A minibinder and its variants against a GIY-YIG nuclease family protein

A glutamate stands at the edge of a hydrophobic patch on the target, with a lysine one helical turn away. The target is a GIY-YIG nuclease family protein from a Candidatus Bathyarchaeota archaeon, and the binder is a 63-residue miniprotein. All structures and binding outcomes described here are computed predictions, not measurements.

Target sequence: MKGVYTLIINVKKDFKTKIGSLGIIEFKKGVYLYTGSGIGVSSSIEDRIKRHVTRKKKKFWHIDYLLSDDNEAKSIAAVASKSNKAYECLINNLILKHFNGEVLKGFGSSDCFCEAHLIKINNSKINEVISELKIVYMQAKLKPFILTFI

Starting binder sequence: MSAEDREQDRQLALLRVQFIQAEEGFSDEEAARLVRRAARYTREHGGDGEHPDIVDRAIAAVQ

Co-folded model of the target and the binder:
């Protein structure tokens, strides 16, 4: 399936870790939203999300460093939609407006020139976050579905 | 196989079922039946070796 997704990442306590070429970054306790896509000829959102939940992998993307087993950050759910078009930047802009979040500048894929793909939000109520993400995706004219990682 | 490896295999199987549900328009009840049938297939055909491959085969066999 080609499309776009947003991971819901929970950070249970403050920590610092190296994020590739960005150097050492501090992550405060709270909820983070990471938006990615898989619209290329050889890519799918299922494969990308599998990578995000896979424990043993080579670190390639910034998100791989954040989600390392050694860190206090875990993906707990995602909202996703089928799409053949690039929606990452639109979704990120809608998330910023909707959640009034804090951008982690330079965090993201090299395939997109958005300001950020990782946004810290103030709401820690996961069911509310999922519901608000569905609204964001519907505002983008997408048909969202929910993924849980338990 | 470690407990962490078993949990990861379960997470990957759940993810696969959720993508099938999204593609086919399955209800939660239909998806739950798919999960139960895949678990039965895995028990009957041995759970040794590469868990992701066994789970994918089990899901394909029960669809």
């Amino acid at each position: 399936m080609k499309g776009v997704y947003t991971l819901i990442i929970n950070v249970k306590k403050d920590f610092k870790t190296k994020i590739g070429s960005l150097g050492i970054i501090e992550f405060k306790k709270g909820v983070y939203l990471y938006t990615g896509s898989g619209i290329g000829v050889s890519s799918s959102i299922e494969d990308r999300i599998k990578r995000h939940v896979t424990r043993k992998k080579k670190k390639f993307w910034h998100i791989d460093y954040l989600l390392s087993d050694d860190n206090e950050a875990k993906s707990i759910a995602a909202v996703a939609s089928k799409s053949n078009k690039a929606y990452e930047c639109l979704i990120n802009n809608l998330i910023l407006k909707h959640f009034n979040g804090e951008v982690l500048k330079g965090f993201g894929s090299s395939d997109c020139f958005c300001e950020a793909h990782l946004i810290k939000i103030n709401n820690s109520k996961i069911n509310e976050v999922i519901s608000e993400l569905k609204i964001v995706y519907m505002q983008a004219k997408l048909k969202p579905f929910i993924l849980t990682f338990i | 196989m470690s407990a962490e490896d078993r949990e990861q295999d379960r997470q990957l199987a759940l993810l696969r079922v959720q993508f099938i549900q999204a593609e086919e328009g399955f209800s939660d009840e239909e998806a739950a039946r798919l999960v139960r049938r895949a678990a039965r297939y895995t028990r009957e055909h041995g759970g040794d070796g590469e868990h992701p491959d066994i789970v994918d085969r089990a899901i394909a066999a029960v669809q």

The binder's first helix lies across the site. At one end, its Glu4, Asp5 and Gln8 meet the target's Arg55. In the middle, binder Leu12, Leu15 and Arg16 face the target helix that carries the glutamate and lysine, Glu46 and Lys50. Farther along, binder Gln18, Phe19 and Ala22 reach the target strand from Phe145 to Thr148. Each variant is made by changing the running best, initially this starting binder, and is compared with it.

The first variant has leucine in place of Phe26, a loop residue with no steady hold on the target. The change is predicted to stabilize the complex and is carried forward. Leucine makes no lasting contact either, so the interface does not explain the gain.

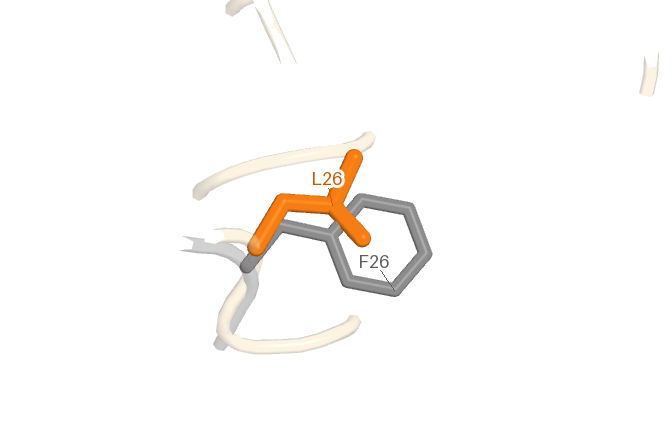
Leucine (orange) in place of binder Phe26 (gray), with no target residue, otherwise drawn in blue, near enough to appear. Only one of the repeated predictions is pictured each time, with dashes for its possible hydrogen bonds; some don't hold up in repeat predictions, and the text doesn't count them.

Glycine in place of Leu12 removes a side chain that rests on the target's Lys50. Predicted binding is about the same, and the running best keeps leucine. Glycine has no steady partner and binder Gln8 leaves target Thr54, but new contacts may compensate, including a salt bridge from binder Glu4 to target Lys56.

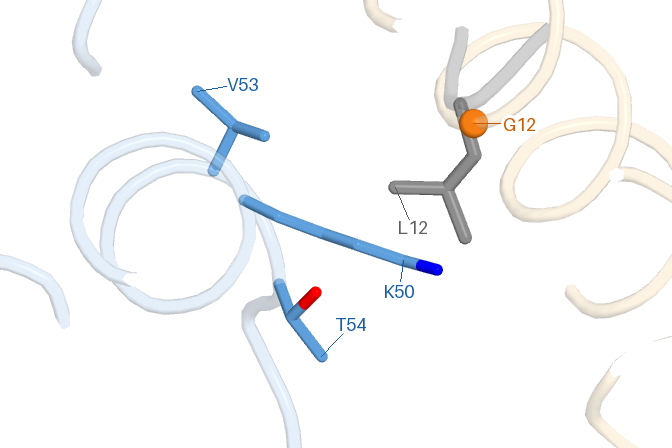
Glycine in place of Leu12, beside target Lys50, Val53 and Thr54.

The next variant combines valine in place of Asp9, which has no regular target contact, with valine in place of Leu15, which lies against target Ile49, Lys50 and Leu147. It is a better predicted binder, and both changes are kept. Val15 retains the target's Ile49 and Lys50 and trades Leu147 for Phe149, which binder Leu14 now also meets. The smaller side chain may let that aromatic ring settle against the helix, although neither change can be credited alone.

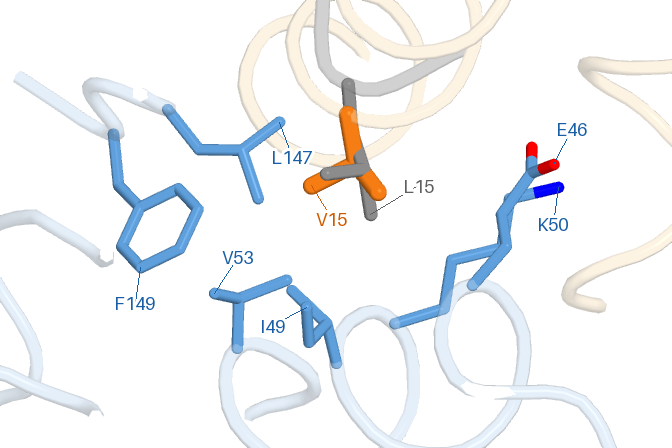
Valine in place of Leu15, among target Glu46, Ile49, Lys50, Val53, Leu147 and Phe149.

Methionine in place of Arg10 alters a residue that only grazes the target's Phe149 and Ile150. The predicted stability of the complex is essentially unchanged, so arginine stays. Methionine finds no steady contact, though binder Gln11 gains one with target Val53. Position 10 seems too peripheral to matter much.

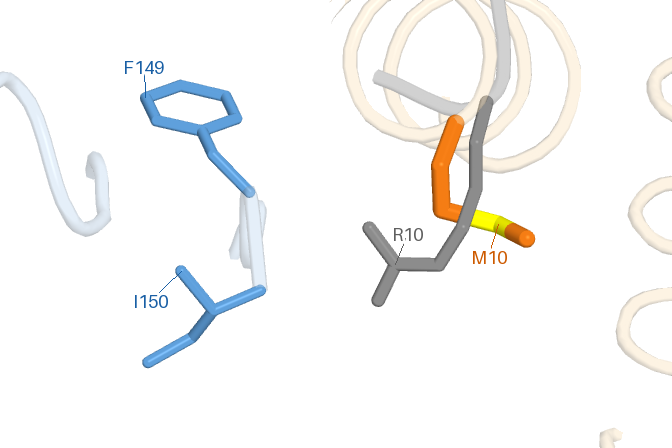
Methionine in place of Arg10, near target Phe149 and Ile150.

Another variant carries methionine in place of Glu4 and aspartate in place of Gln18. Glu4 forms a salt bridge with target Arg55, while Gln18 lies on target Leu147 and hydrogen-bonds to the backbone and side chain of target Thr148. The pair is predicted to destabilize the complex greatly and is dropped. No reliable binding arrangement emerges. Methionine cannot form the salt bridge, and aspartate may be too short for the strand's hydrogen bonds, but their effects cannot be separated.

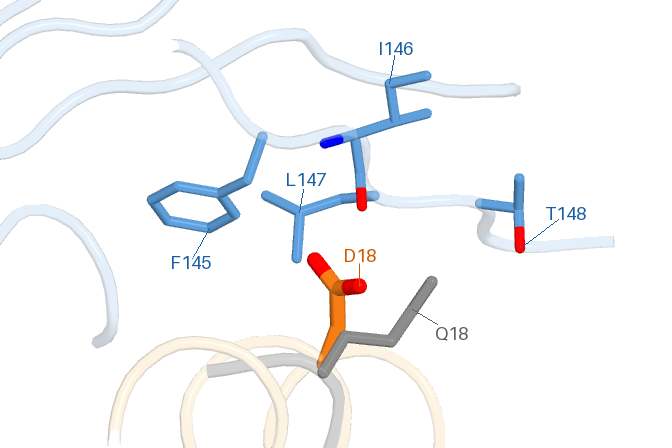
Aspartate in place of Gln18, overlaid on the earlier design's pose beside target Phe145 through Thr148.

Leucine in place of Glu7 removes a charge that brushes the target's Phe149. This variant is neither a better nor a poorer predicted binder, and it is set aside. Leucine does not engage the target, while binder Gln11 picks up target Val53. The added hydrophobic surface apparently has nothing to cover.

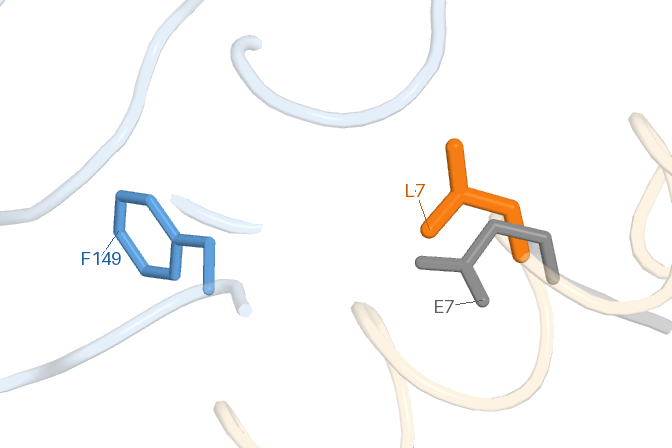
Leucine in place of Glu7, near target Phe149.

Arginine in place of Gln18 lengthens the side chain that meets target Leu147 and Thr148. Predicted binding holds level, and glutamine remains in the running best. Arginine lies along target Phe145 and Leu147 and hydrogen-bonds to the backbone of target Ile146, while binder Arg10 bonds to the backbone of target Phe149. One way of gripping the strand appears to substitute for another.

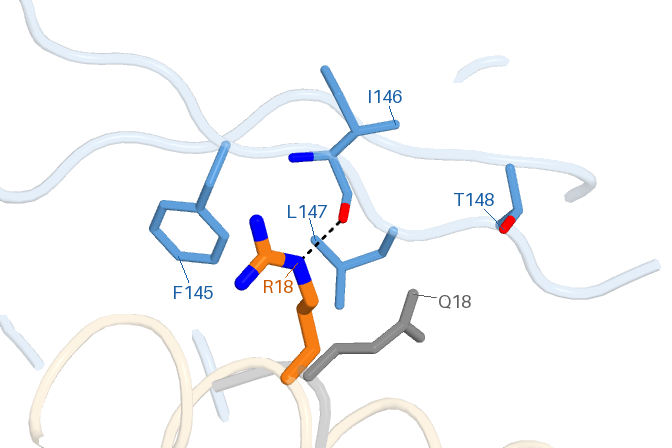
Arginine in place of Gln18, along target Phe145, Ile146, Leu147 and Thr148.

Lysine in place of Leu12 puts a positive charge where leucine leans on the target's Lys50. The result is a poorer predicted binder, which is not kept. The new lysine touches target Thr54 instead, binder Gln8 loses its hydrogen bond to target Val53, and binder Arg16 no longer packs against target Glu46. Since glycine is tolerated here, the likely cost is the charge near Lys50 more than the missing leucine.

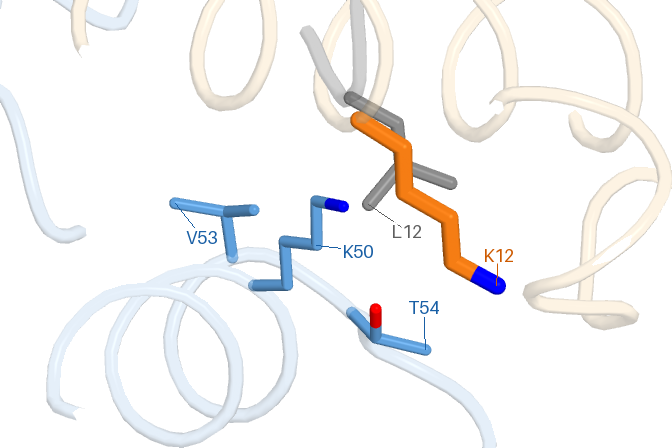
Lysine in place of Leu12, beside target Lys50, Val53 and Thr54.

Threonine in place of Gln8 shortens a residue that touches the target's Thr54 and hydrogen-bonds to its backbone at Val53 and Arg55. The complex is predicted to be about as stable as before, and the running best stands. Threonine only skims Thr54. New contacts, from binder Glu4 to target Lys56 and from binder Gln11 to target Val53, may offset the lost bonds.

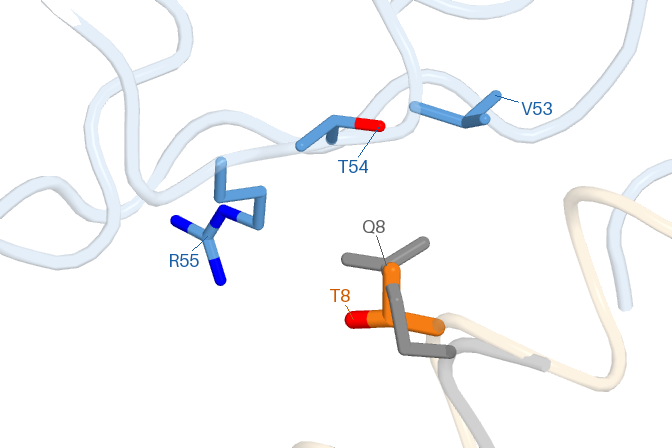
Threonine in place of Gln8, beside target Val53, Thr54 and Arg55.

Glutamate in place of Arg16 reverses the charge of a residue that lies against target Glu46 and forms a salt bridge with it, close to the like-charged target Lys50. This change is predicted to destabilize the complex severely and is discarded. The glutamate does pair with Lys50, but that probably cannot repay losing the arginine's hold on Glu46 and bringing two acids together.

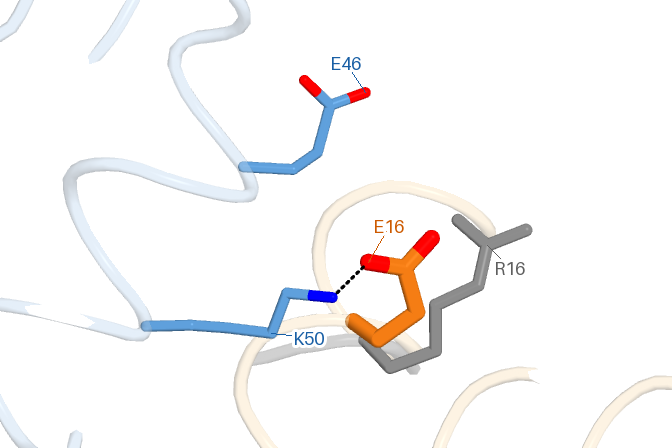
Glutamate in place of Arg16, facing target Glu46 and Lys50.

Isoleucine in place of Ala13 adds bulk at a position with no persistent target contact. The variant is a better predicted binder and becomes the running best. Isoleucine also stays off the target, while binder Asp56 loses both a salt bridge to target Lys50 and a close approach to target Glu46. These opposing shifts leave the gain without a clear explanation.

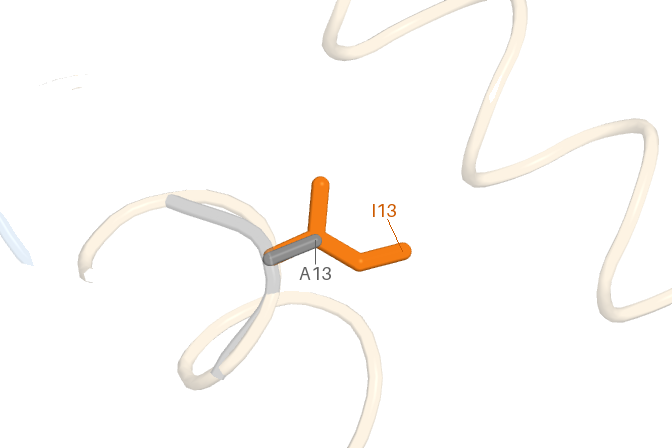
Isoleucine in place of Ala13, with no target residue close enough to draw.

Arginine in place of Val15 comes together with isoleucine in place of Phe19. Val15 touches target Ile49, Lys50 and Phe149, and Phe19 nestles among target Met1, Ile45, Glu46, Ile49, Phe145 and Leu147. This is a far poorer predicted binder, and neither change is retained. It cannot be placed on the target with confidence. A charge forced into a hydrophobic contact, the loss of the broad ring, or both could be responsible.

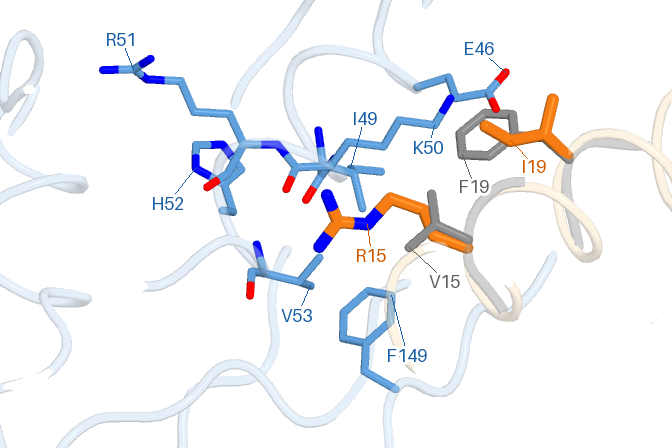
Arginine in place of Val15 and isoleucine in place of Phe19, overlaid on the earlier pose near target Glu46, Ile49, Lys50 and Phe149.

Tyrosine in place of Arg16 offers a neutral ring where arginine pairs with the target's Glu46. A large destabilization of the complex is predicted, so arginine stays. Tyrosine rests on target Lys50 and leaves Glu46 behind. Both replacements at this position make that same exchange, which suggests that Glu46 is the partner that matters.

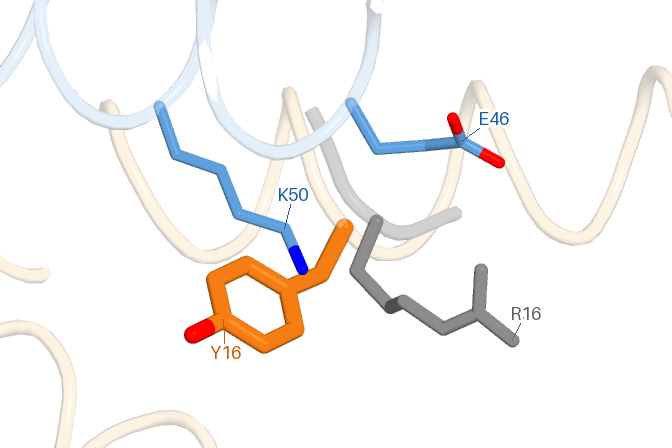
Tyrosine in place of Arg16, facing target Glu46 and Lys50.

Tyrosine in place of Arg10 changes a side chain now in faint contact with target Ile150. Predicted binding scarcely moves, and the change is not adopted. Like methionine, tyrosine makes no lasting contact, consistent with a position on the fringe of the interface.

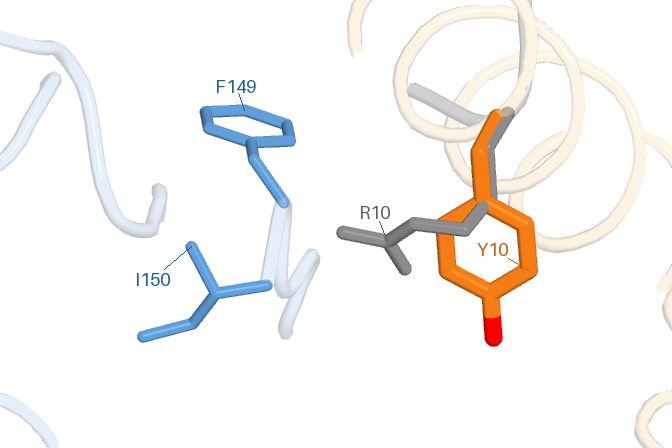
Tyrosine in place of Arg10, near target Phe149 and Ile150.

Tryptophan in place of Glu23 sets a large ring where glutamate touches the target's Met1. The change is predicted to destabilize the complex and is left out. Tryptophan touches both Met1 and target Lys82, so lost packing is an unlikely cause. An acid may simply suit the surroundings of a lysine and the chain's amino terminus better.

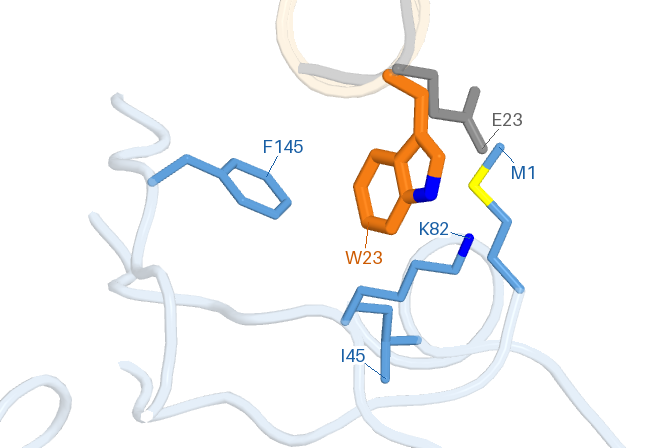
Tryptophan in place of Glu23, among target Met1, Ile45, Lys82 and Phe145.

Leucine in place of Gln18 is paired with tyrosine in place of Glu23. The glutamine meets target Leu147 and Thr148, and the glutamate meets target Met1. The variant is a much poorer predicted binder and goes no further. Tyrosine keeps the Met1 contact and adds a hydrogen bond to its backbone, whereas leucine keeps Leu147 but cannot bond to Thr148. Losing the polar link to the strand is a plausible cause, though the aromatic residue at 23 may share the blame.

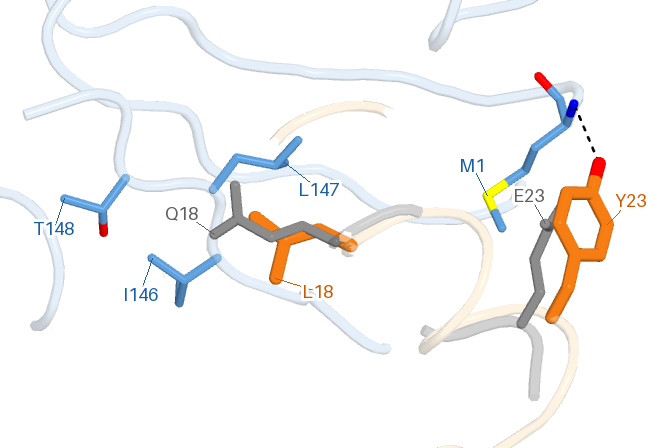
Leucine in place of Gln18 and tyrosine in place of Glu23, with target Met1, Ile146, Leu147 and Thr148.

Threonine in place of Leu14 puts a small polar residue where leucine covers the target's Phe149. Predicted binding is poorer, and leucine is retained. Threonine makes only glancing contact with target Thr148, so the loss probably reflects the missing hydrophobic contact with the ring.

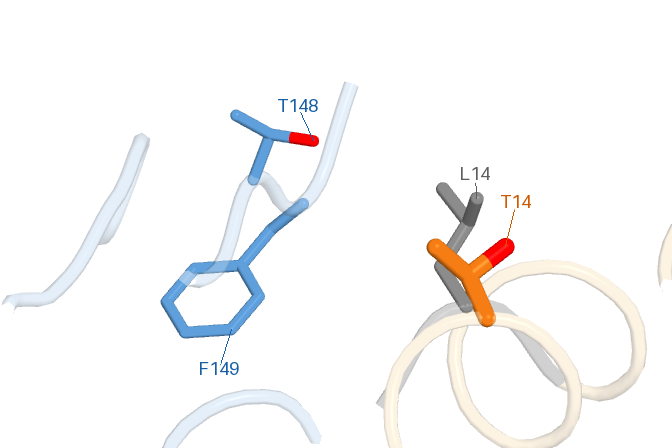
Threonine in place of Leu14, beside target Thr148 and Phe149.

Histidine in place of Phe19 changes the ring that sits among target Met1, Ile45, Glu46, Ile49, Phe145 and Leu147. It is predicted to destabilize the complex greatly, and phenylalanine stays. The variant has no dependable modelled position on the target. A smaller, more polar ring presumably fits this largely hydrophobic patch badly and is more costly to remove from water.

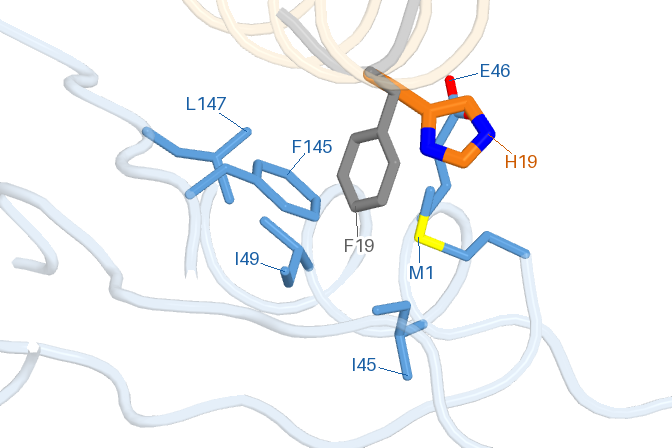
Histidine in place of Phe19, overlaid on the earlier pose among target Met1, Ile45, Glu46, Ile49, Phe145 and Leu147.

Glutamate in place of Ala60 adds a charge to the binder's third helix, at a position without steady target contact. The predicted stability is much the same, and alanine is kept. Glutamate finds no partner on the target either, which probably accounts for the indifference.

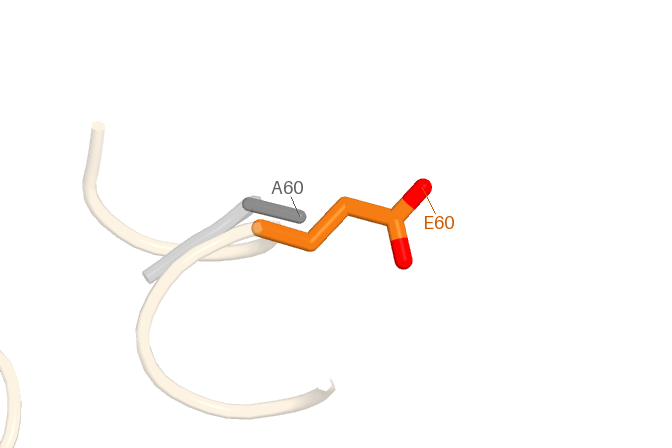
Glutamate in place of Ala60, with no target residue close enough to draw.

The best design overall carries valine in place of Asp9, isoleucine in place of Ala13, valine in place of Leu15 and leucine in place of Phe26. It is a far better predicted binder than the start, and its interface is modelled with confidence.

Final binder sequence: MSAEDREQVRQLILVRVQFIQAEEGLSDEEAARLVRRAARYTREHGGDGEHPDIVDRAIAAVQ

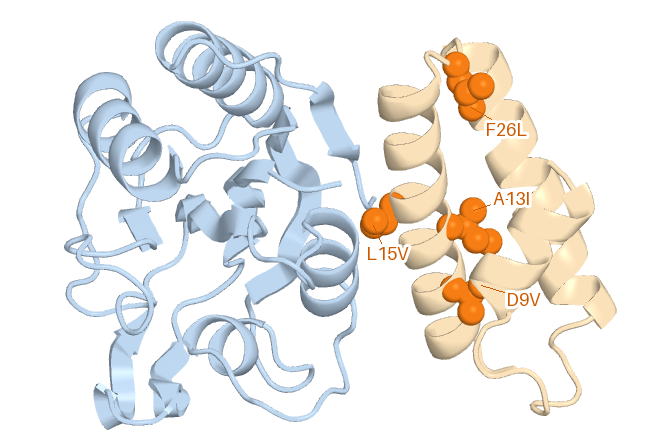
The final complex, with the target pale blue, the binder pale orange and the side chains that differ from the start as orange spheres.

The predictions favor a binder helix with a hydrophobic center and specific polar contacts alongside it. The center consists of phenylalanine at 19, on the patch around target Ile45, Ile49, Phe145 and Leu147, and leucine at 14, against target Phe149. Valine at 15 fits with them, although its benefit is seen only together with valine at 9. Arginine at 16 pairs with target Glu46, and position 18 suits a long hydrogen-bonding side chain, glutamine or arginine, that reaches the target strand's backbone.

Away from the interface, the predictions favor isoleucine at binder position 13 and leucine at 26, for reasons the contacts do not reveal, and they tolerate the changes tried at 7, 8, 10 and 60. They argue against histidine at 19, a small polar residue at 14, a positive charge at 12, a bulky ring at 23, and giving up the salt bridge from 16 to target Glu46 for a contact with target Lys50.